Mutating a minibinder against an archaeal HEAT repeat protein

The target is an archaeal PBS lyase HEAT domain repeat-containing protein, or possibly one domain of it: MSSFERICKILREGTKDEKKKMLESLSQTDDPKIIDKIVSRLDDADIEIRGEAFSALLLNSNEISDILVKSLGHQSKNVRGYLALVLANRNSHEAIPSIIALADDQSAMVRSCAVGALGHLKARQAVQTIAKCLADPNIEVRKSAIKSAIDIGSPDLLESVESEDPEIRQMLESVK

The starting minibinder has 73 residues: MSKKEKRYKKFVKEAFVLVAKEFGDEIYLARTYFIELLDELKEIFEEPDDLTDEEIKEQAKELFEIVEELLKQ

Predicted starting complex, target first:
Amino acid sequence: MSSFERICKILREGTKDEKKKMLESLSQTDDPKIIDKIVSRLDDADIEIRGEAFSALLLNSNEISDILVKSLGHQSKNVRGYLALVLANRNSHEAIPSIIALADDQSAMVRSCAVGALGHLKARQAVQTIAKCLADPNIEVRKSAIKSAIDIGSPDLLESVESEDPEIRQMLESVK
Amino acid sequence: MSKKEKRYKKFVKEAFVLVAKEFGDEIYLARTYFIELLDELKEIFEEPDDLTDEEIKEQAKELFEIVEELLKQ
């Protein structure tokens, strides 16, 4: 069994401890095929394995953002959402156009993560996307959009926003 | 990998788990606070003193409790 095949088998079928040890050992890889397998662990059934994968991708000291951006089309909403957060915390500004596209995702989870990521990246080029998400049918997307409008320095987008939600009201009061 | 980087990696993993346990599998309920929690943890590791694993866990726990309290309001 090749080293790559062994890595894939452990990450898919290993015990919790085997998966954690493998993910820790791979945390500084620059191999796109291995990074792809780490990315898939963001959707592991075990929350601690998802956390190991998240940490490995966030703290990888190689320039892997291009590889991560290519994975934003993943079939799993957990992967798409968590990768948006990874890219934001890596300050991967090259990902902004792809994260803007995620703000139209079918999943409210992914839209909320995408809008939050745009705010964190200070993505002023996303002002129209953030404005659209202020009217999102999902309240958590609307909360992310309010925070991100503030983060990009466009609180003027919030002048016409009204809500009975206590958290949103508090956010709106902080900008007056 | 330095000792400081290993401790920071451990904190990132534990912060993820804490947030996900509080909000279940729908981490988007806390995505804004999760980003801010990670930024606060980075500041702790940028201080000149190396903290022990227990001190880092205690500070992360205190920050998480502050965020949790804000979410109840």
């Amino acid at each position: 069994m090749s080293s790559f095949e062994r890595i894939c088998k452990i990450l898919r079928e290993g015990t919790k401890d085997e998966k954690k040890k493998m993910l820790e050992s791979l945390s500084q890889t620059d191999d796109p095929k291995i990074i792809d397998k780490i990315v898939s662990r963001l959707d592991d059934a075990d929350i601690e394995i998802r956390g190991e994968a998240f940490s490995a991708l966030l703290l990888n000291s190689n320039e892997i953002s291009d590889i991560l951006v290519k994975s934003l089309g993943h079939q799993s909403k957990n992967v798409r959402g968590y990768l948006a957060l990874v890219l934001a915390n890596r300050n991967s500004h090259e990902a902004i156009p792809s994260i803007i596209a995620l703000a139209d995702d079918q999943s409210a989870m992914v839209r909320s993560c995408a809008v939050g990521a745009l705010g964190h990246l200070k993505a002023r080029q996303a002002v129209q996307t953030i404005a659209k998400c202020l009217a999102d049918p999902n309240i958590e997307v609307r909360k992310s959009a309010i925070k991100s409008a503030i983060d990009i320095g466009s609180p003027d987008l919030l002048e016409s926003v009204e809500s009975e939600d206590p958290e949103i009201r508090q956010m709106l009061e902080s900008v007056k | 990998m330095s000792k400081k980087e290993k401790r920071y990696k451990k904190f990132v993993k534990e912060a993820f788990v804490l947030v996900a346990k509080e909000f279940g599998d729908e981490i988007y309920l806390a995505r804004t606070y999760f980003i801010e929690l990670l930024d606060e943890l980075k500041e702790i590791f940028e201080e000149p003193d190396d903290l022990t694993d227990e001190e880092i866990k205690e500070q992360a726990k205190e920050l998480f409790e502050i965020v949790e309290e804000l979410l109840k309001q």

The site on the target is almost entirely helical. It offers a hydrophobic surface (Phe54, Leu58, Leu59, Tyr82, Leu85) and charged residues including Glu48, Arg50, Glu52 and Glu140. All structures and effects on binding here are computed, not measured. Each variant is compared with its parent, the best design up to that point.

1. With F16L, the binder is expected to bind less tightly. The mutation replaces an aromatic ring in helix 1 with a smaller aliphatic group. Neither the starting design nor this variant docks reliably, so contacts cannot explain the loss.

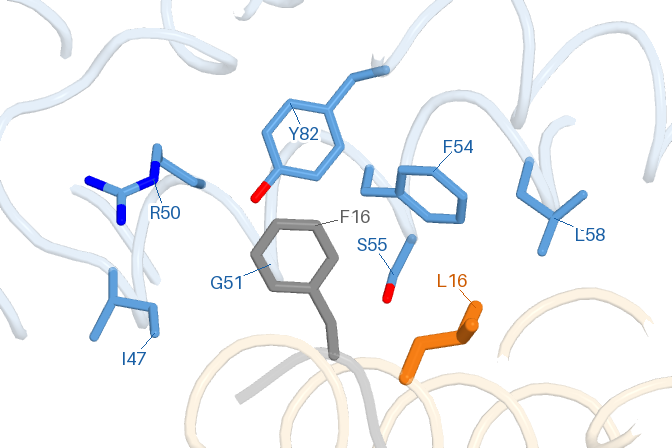
F16L near target Arg50, Phe54 and Tyr82, with the old side chain gray, the new one orange and target residues blue. Only one of the repeated predictions is pictured each time, with dashes for its possible hydrogen bonds; the text follows the consensus of the predictions, so the two can differ.

2. The predicted affinity of the V17T variant comes out behind the parent's. Threonine keeps valine's branched shape in helix 1 but adds a hydroxyl. Polarity may be unwelcome here, though there is still no dependable complex to inspect.

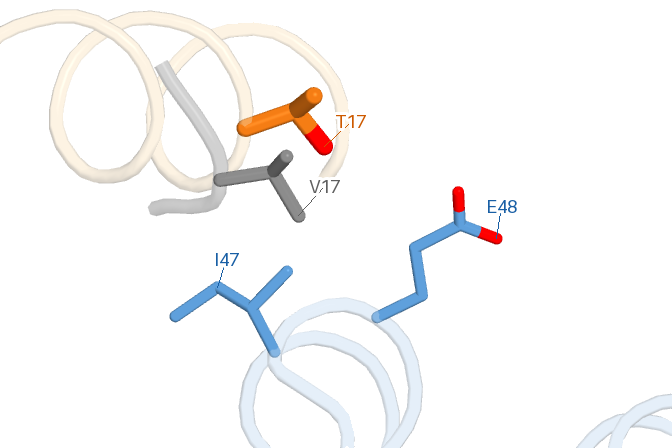
V17T beside target Ile47 and Glu48.

3. If K9W is engineered into this binder, the target is predicted to find it a tighter partner. A defined complex now appears. Trp9, in helix 1, rests against target Leu23, Glu24, Ser27, Ser55, Ala56 and Leu59, with a hydrogen bond to Glu52 and a backbone hydrogen bond to Ser55. The broad indole probably anchors the helix, and K9W is carried forward.

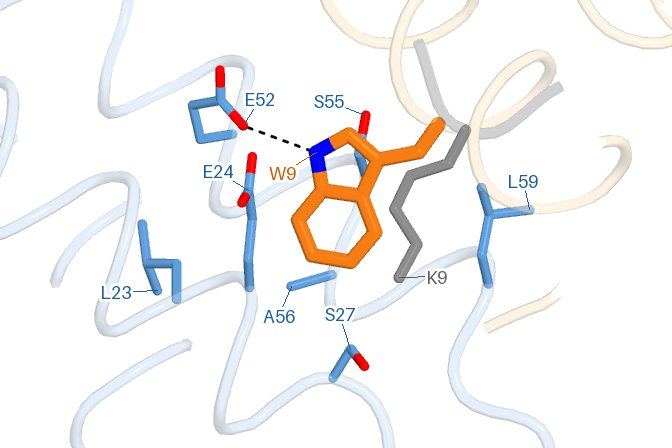
K9W among target Leu23, Glu52, Ser55 and Leu59.

4. With K13R, binding is expected to weaken. Binder Lys13, one turn from Trp9, forms salt bridges with target Glu48 and Glu52 and lies against Gly51. Arginine keeps the charge, yet the binder's placement becomes uncertain, suggesting that the bulkier guanidinium fits poorly.

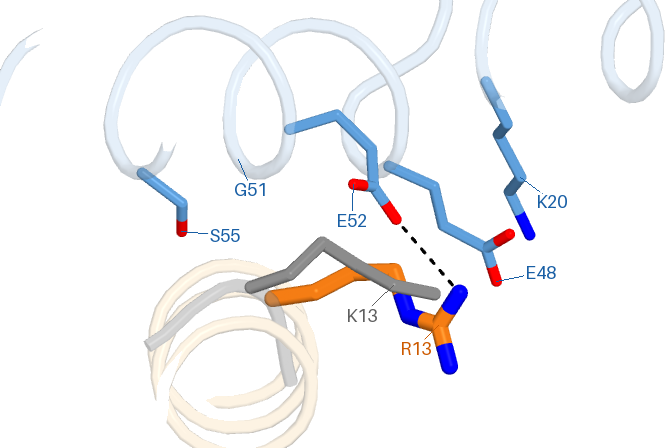
K13R near target Lys20, Glu48 and Glu52.

5. The D39T variant comes out ahead of the parent in computed affinity. Asp39, in helix 2, only grazes target His120, and threonine only grazes His120 and Asn89. Elsewhere, two like-charge pairings disappear: binder Lys13 with target Lys20, and binder Glu14 with target Glu48. The benefit may therefore be indirect. D39T is kept.

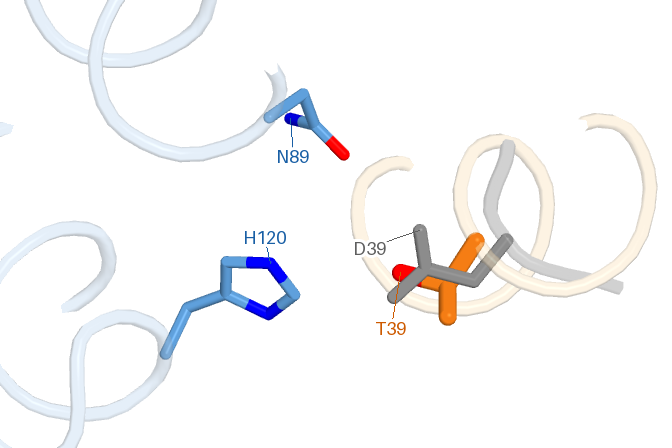
D39T beside target Asn89 and His120.

6. With W9Y and F34Y built in, the target is predicted to find the binder a far looser partner. Tyrosine offers less surface than the indole at position 9, and adds a hydroxyl where binder Phe34, in helix 2, meets target Phe54 and Leu85. Either could hurt, and no reliable complex remains to distinguish them.

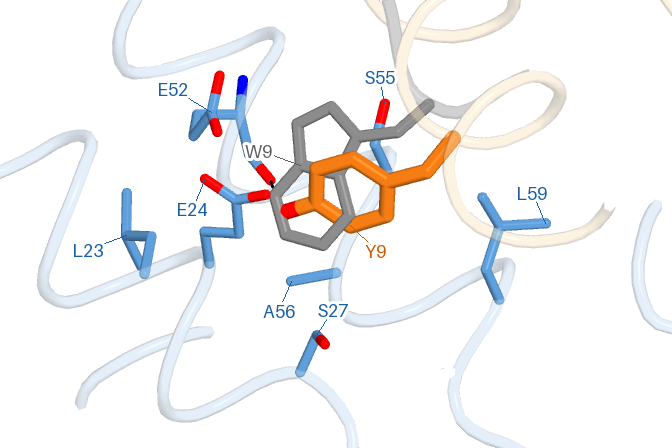
W9Y among target Leu23, Glu52, Ser55 and Leu59.

7. With R31L, the binder is expected to bind far less tightly. In the parent, Arg31 reaches from helix 2 to form a salt bridge with target Glu140. Leucine has no charge or side-chain hydrogen bonds to offer, which may be why the variant finds no settled position.

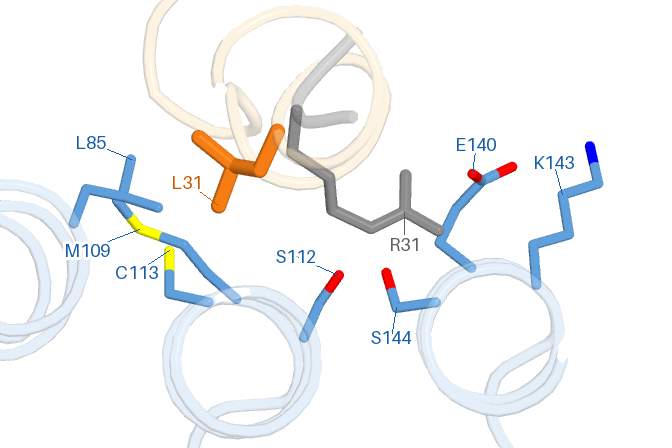
R31L near target Leu85, Ser112 and Glu140.

8. The predicted affinity of the K21A plus R31E variant falls far behind the parent's, and its docking is uncertain. Binder Lys21, in helix 1, only brushes target Ile47, whereas R31E reverses the charge facing target Glu140. Given variant 7, losing arginine is the likelier cause, although K21A is not tested alone.

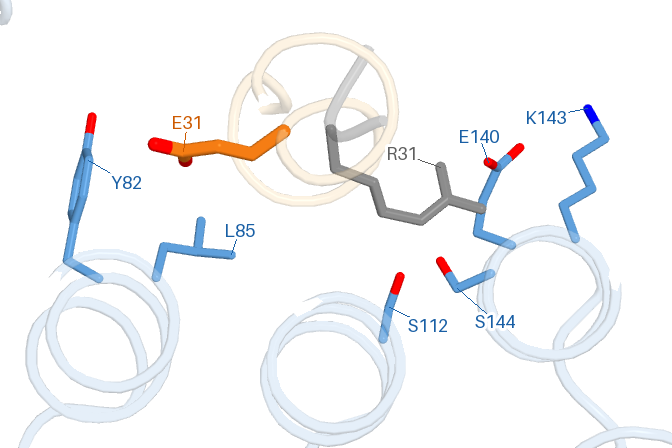
R31E near target Ser112, Glu140 and Lys143.

9. Introducing A20E and I35F gives the target a tighter partner in the model. In helix 1, Glu20 retains alanine's contact with target Ile47 and adds a salt bridge to Arg50 and a hydrogen bond to Tyr82. In helix 2, Phe35 keeps target Leu85 and His120 and also reaches Ala88, Asn89, Gly116 and Ala117. Either mutation could supply the gain, and both are kept. Binder Arg31 meanwhile loses its bridge to target Glu140, so that pairing is probably not its whole value.

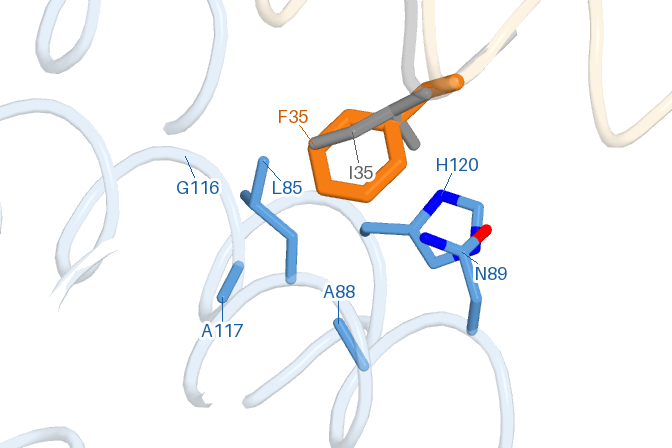
I35F among target Leu85, Asn89, Gly116 and His120.

10. With E20K and L38V, much weaker binding is expected. Lysine brings a positive charge to the position that paired with target Arg50, while valine shortens a helix 2 side chain that touched target Phe54 and Asn89. Both are plausible liabilities, but the variant yields no trustworthy interface.

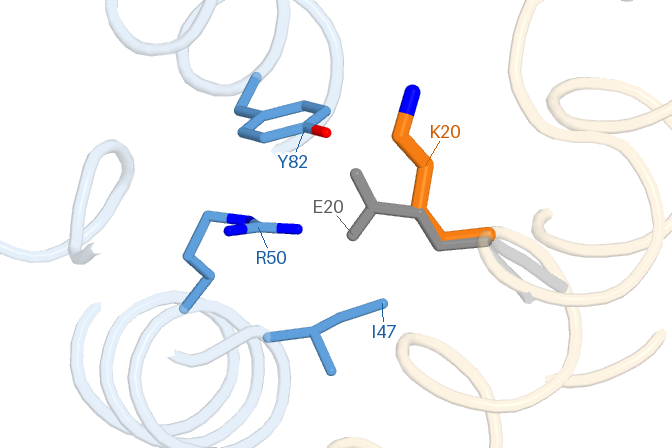
E20K beside target Ile47, Arg50 and Tyr82.

11. The E26L variant comes out far behind in computed affinity. Glu26, in the loop between helices 1 and 2, hardly touches target Glu140, and leucine finds no lasting contact, so local interactions explain little. Binder Leu38 leaves target Phe54 and binder Glu14 approaches the like-charged target Glu48, suggesting a wider shift.

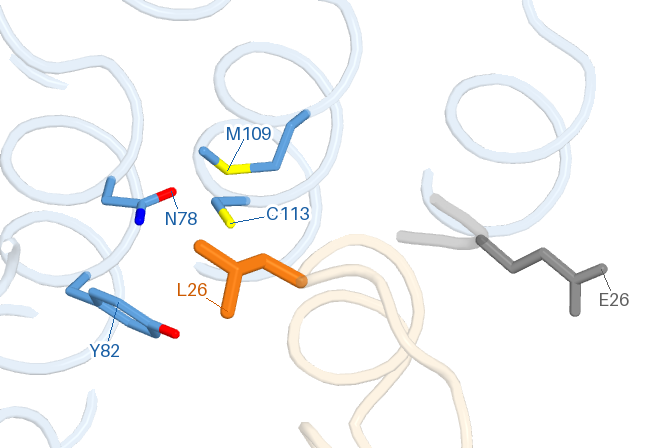
E26L with the old binder overlaid on the new pose, near target Tyr82, Met109 and Cys113.

12. If W9K restores the original lysine, the target is predicted to find the binder a looser partner. Lys9 forms a salt bridge with target Glu52 and still touches Ser55 and Leu59, but gives up Leu23, Glu24, Ser27 and Ala56. A charge pair apparently cannot replace the indole's coverage.

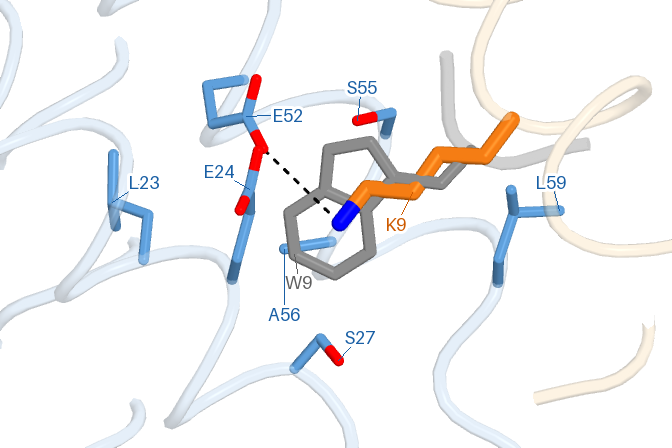
W9K among target Leu23, Glu52, Ser55 and Leu59.

13. With E26F and F35Y, the binder is expected to hold on far less tightly. Phe26 gains contacts with target Met109 and Cys113, but Tyr35 retains only target Asn89, perhaps because its hydroxyl does not fit near Gly116. The shifts at binder Leu38 and Glu14 from variant 11 recur, so losing Glu26 may also matter.

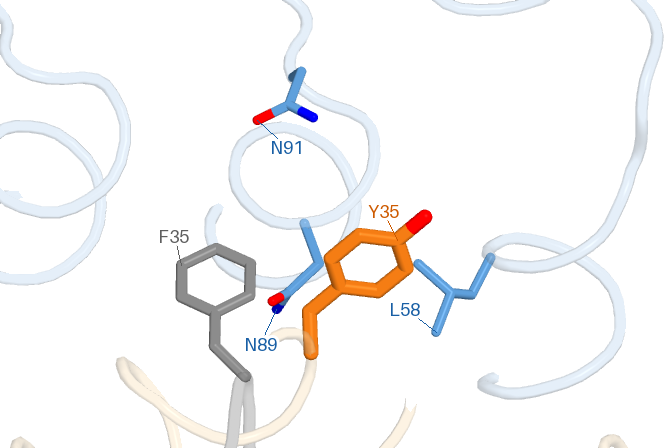
F35Y with the old binder overlaid on the new pose, near target Leu58, Asn89 and Asn91.

14. The variant combining F16W, F35L and T39I trails far behind the parent in predicted affinity. Binder Phe16 sits against target Arg50, Gly51, Phe54 and Tyr82, where tryptophan may be too large. F35L removes a well-packed ring, and T39I alters a marginal contact. With three mutations and no clear docking, the cause stays unresolved.

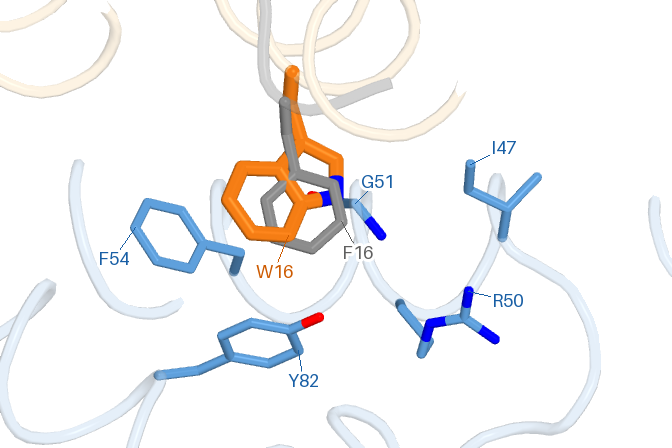
F16W among target Arg50, Gly51, Phe54 and Tyr82.

15. Adding Y8H, L29K and Q59K is predicted to make the binder a tighter partner. His8, in helix 1, touches target Leu59 as tyrosine did. Lys29, in helix 2, still skims target Glu140 but no longer Glu167, and binder position 59, in helix 3, has no steady contact before or after. Extra positive charge might suit the nearby acids, but the contacts do not explain the gain. All three are kept.

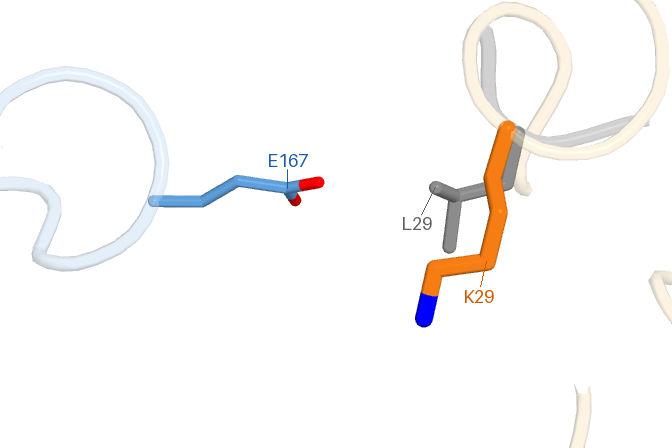
L29K near target Glu167.

16. With D25F, the binder is expected to bind more tightly. Asp25 barely reaches target Glu140 from the loop, whereas phenylalanine lies against target Tyr82 and Leu85, probably burying more hydrophobic surface. Its neighbours adjust too: binder Glu26 now touches target Met109 in place of binder Ile27, and both Glu26 (through a backbone bond) and Arg31 hydrogen-bond to target Ser112. This becomes the parent.

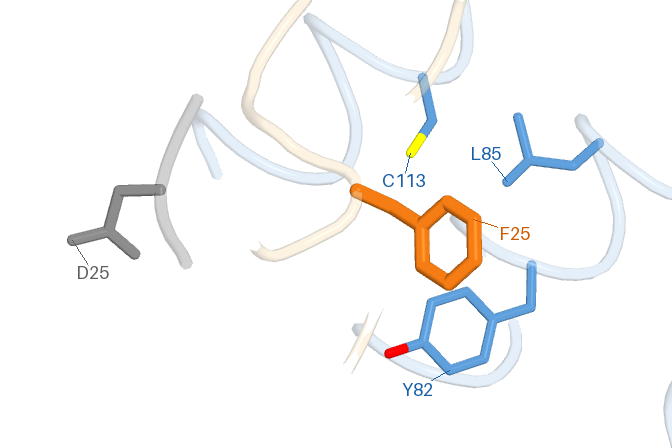
D25F with the old binder overlaid on the new pose, near target Tyr82, Leu85 and Cys113.

17. The computed affinity of the F25V plus Y28F variant comes out far behind. Val25 contacts target Asn78 instead of Tyr82 and Leu85. In helix 2, Tyr28 has a backbone hydrogen bond to target Glu140 and touches Lys143, Ser144, Lys147, Glu167 and Met171, while Phe28 touches only Glu140. Binder Leu38 also loses target Phe54 and Leu58. Either mutation could drive this rearrangement.

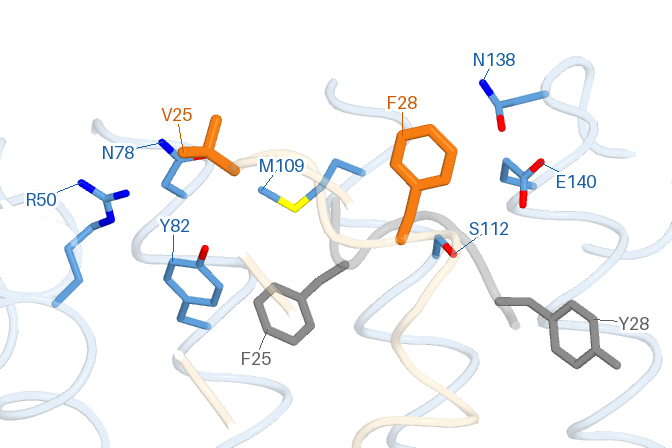
F25V and Y28F with the old binder overlaid on the new pose, near target Asn78, Tyr82 and Glu140.

The best design is variant 16, predicted to bind far better than the start. It carries Y8H, K9W, A20E, D25F, L29K, I35F, D39T and Q59K: MSKKEKRHWKFVKEAFVLVEKEFGFEIYKARTYFFELLTELKEIFEEPDDLTDEEIKEKAKELFEIVEELLKQ

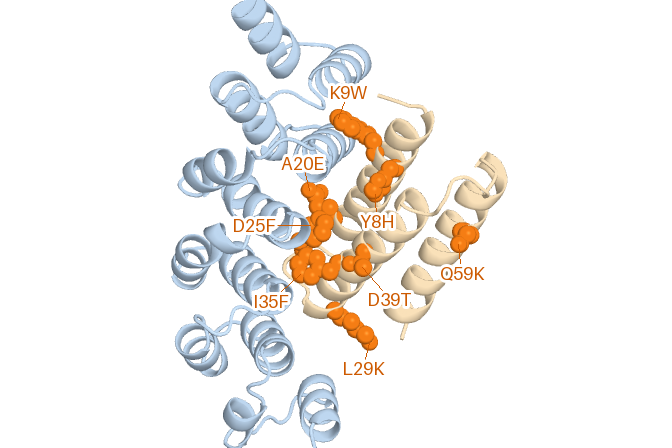
The final complex, with the target pale blue, the binder pale orange and side chains that differ from the start as orange spheres.

For this target, the predictions favor aromatic side chains of the right size. The clearest cases are binder Trp9, against target Leu23 and Ser55, and binder Phe25, against target Tyr82 and Leu85. Binder Phe16, Phe34 and Leu38 cover target Phe54, binder Val17 meets target Ile47, binder Phe35 reaches target His120, and binder Tyr28 lies along target Lys143 and Met171. Positions 28, 34, 35 and 38 are tested only in combinations, so their individual preferences are less certain.

Around that packing, the predictions favor specific polar residues on the binder: Lys13 facing target Glu48, Glu20 facing target Arg50 (also never changed alone), and Glu26 and Arg31 beside target Ser112. They argue against reversing the charges at 20 and 31, putting leucine at 26 or 31, or shrinking the rings at 9 and 16. Even swaps that look conservative, such as K13R and V17T, lower predicted binding.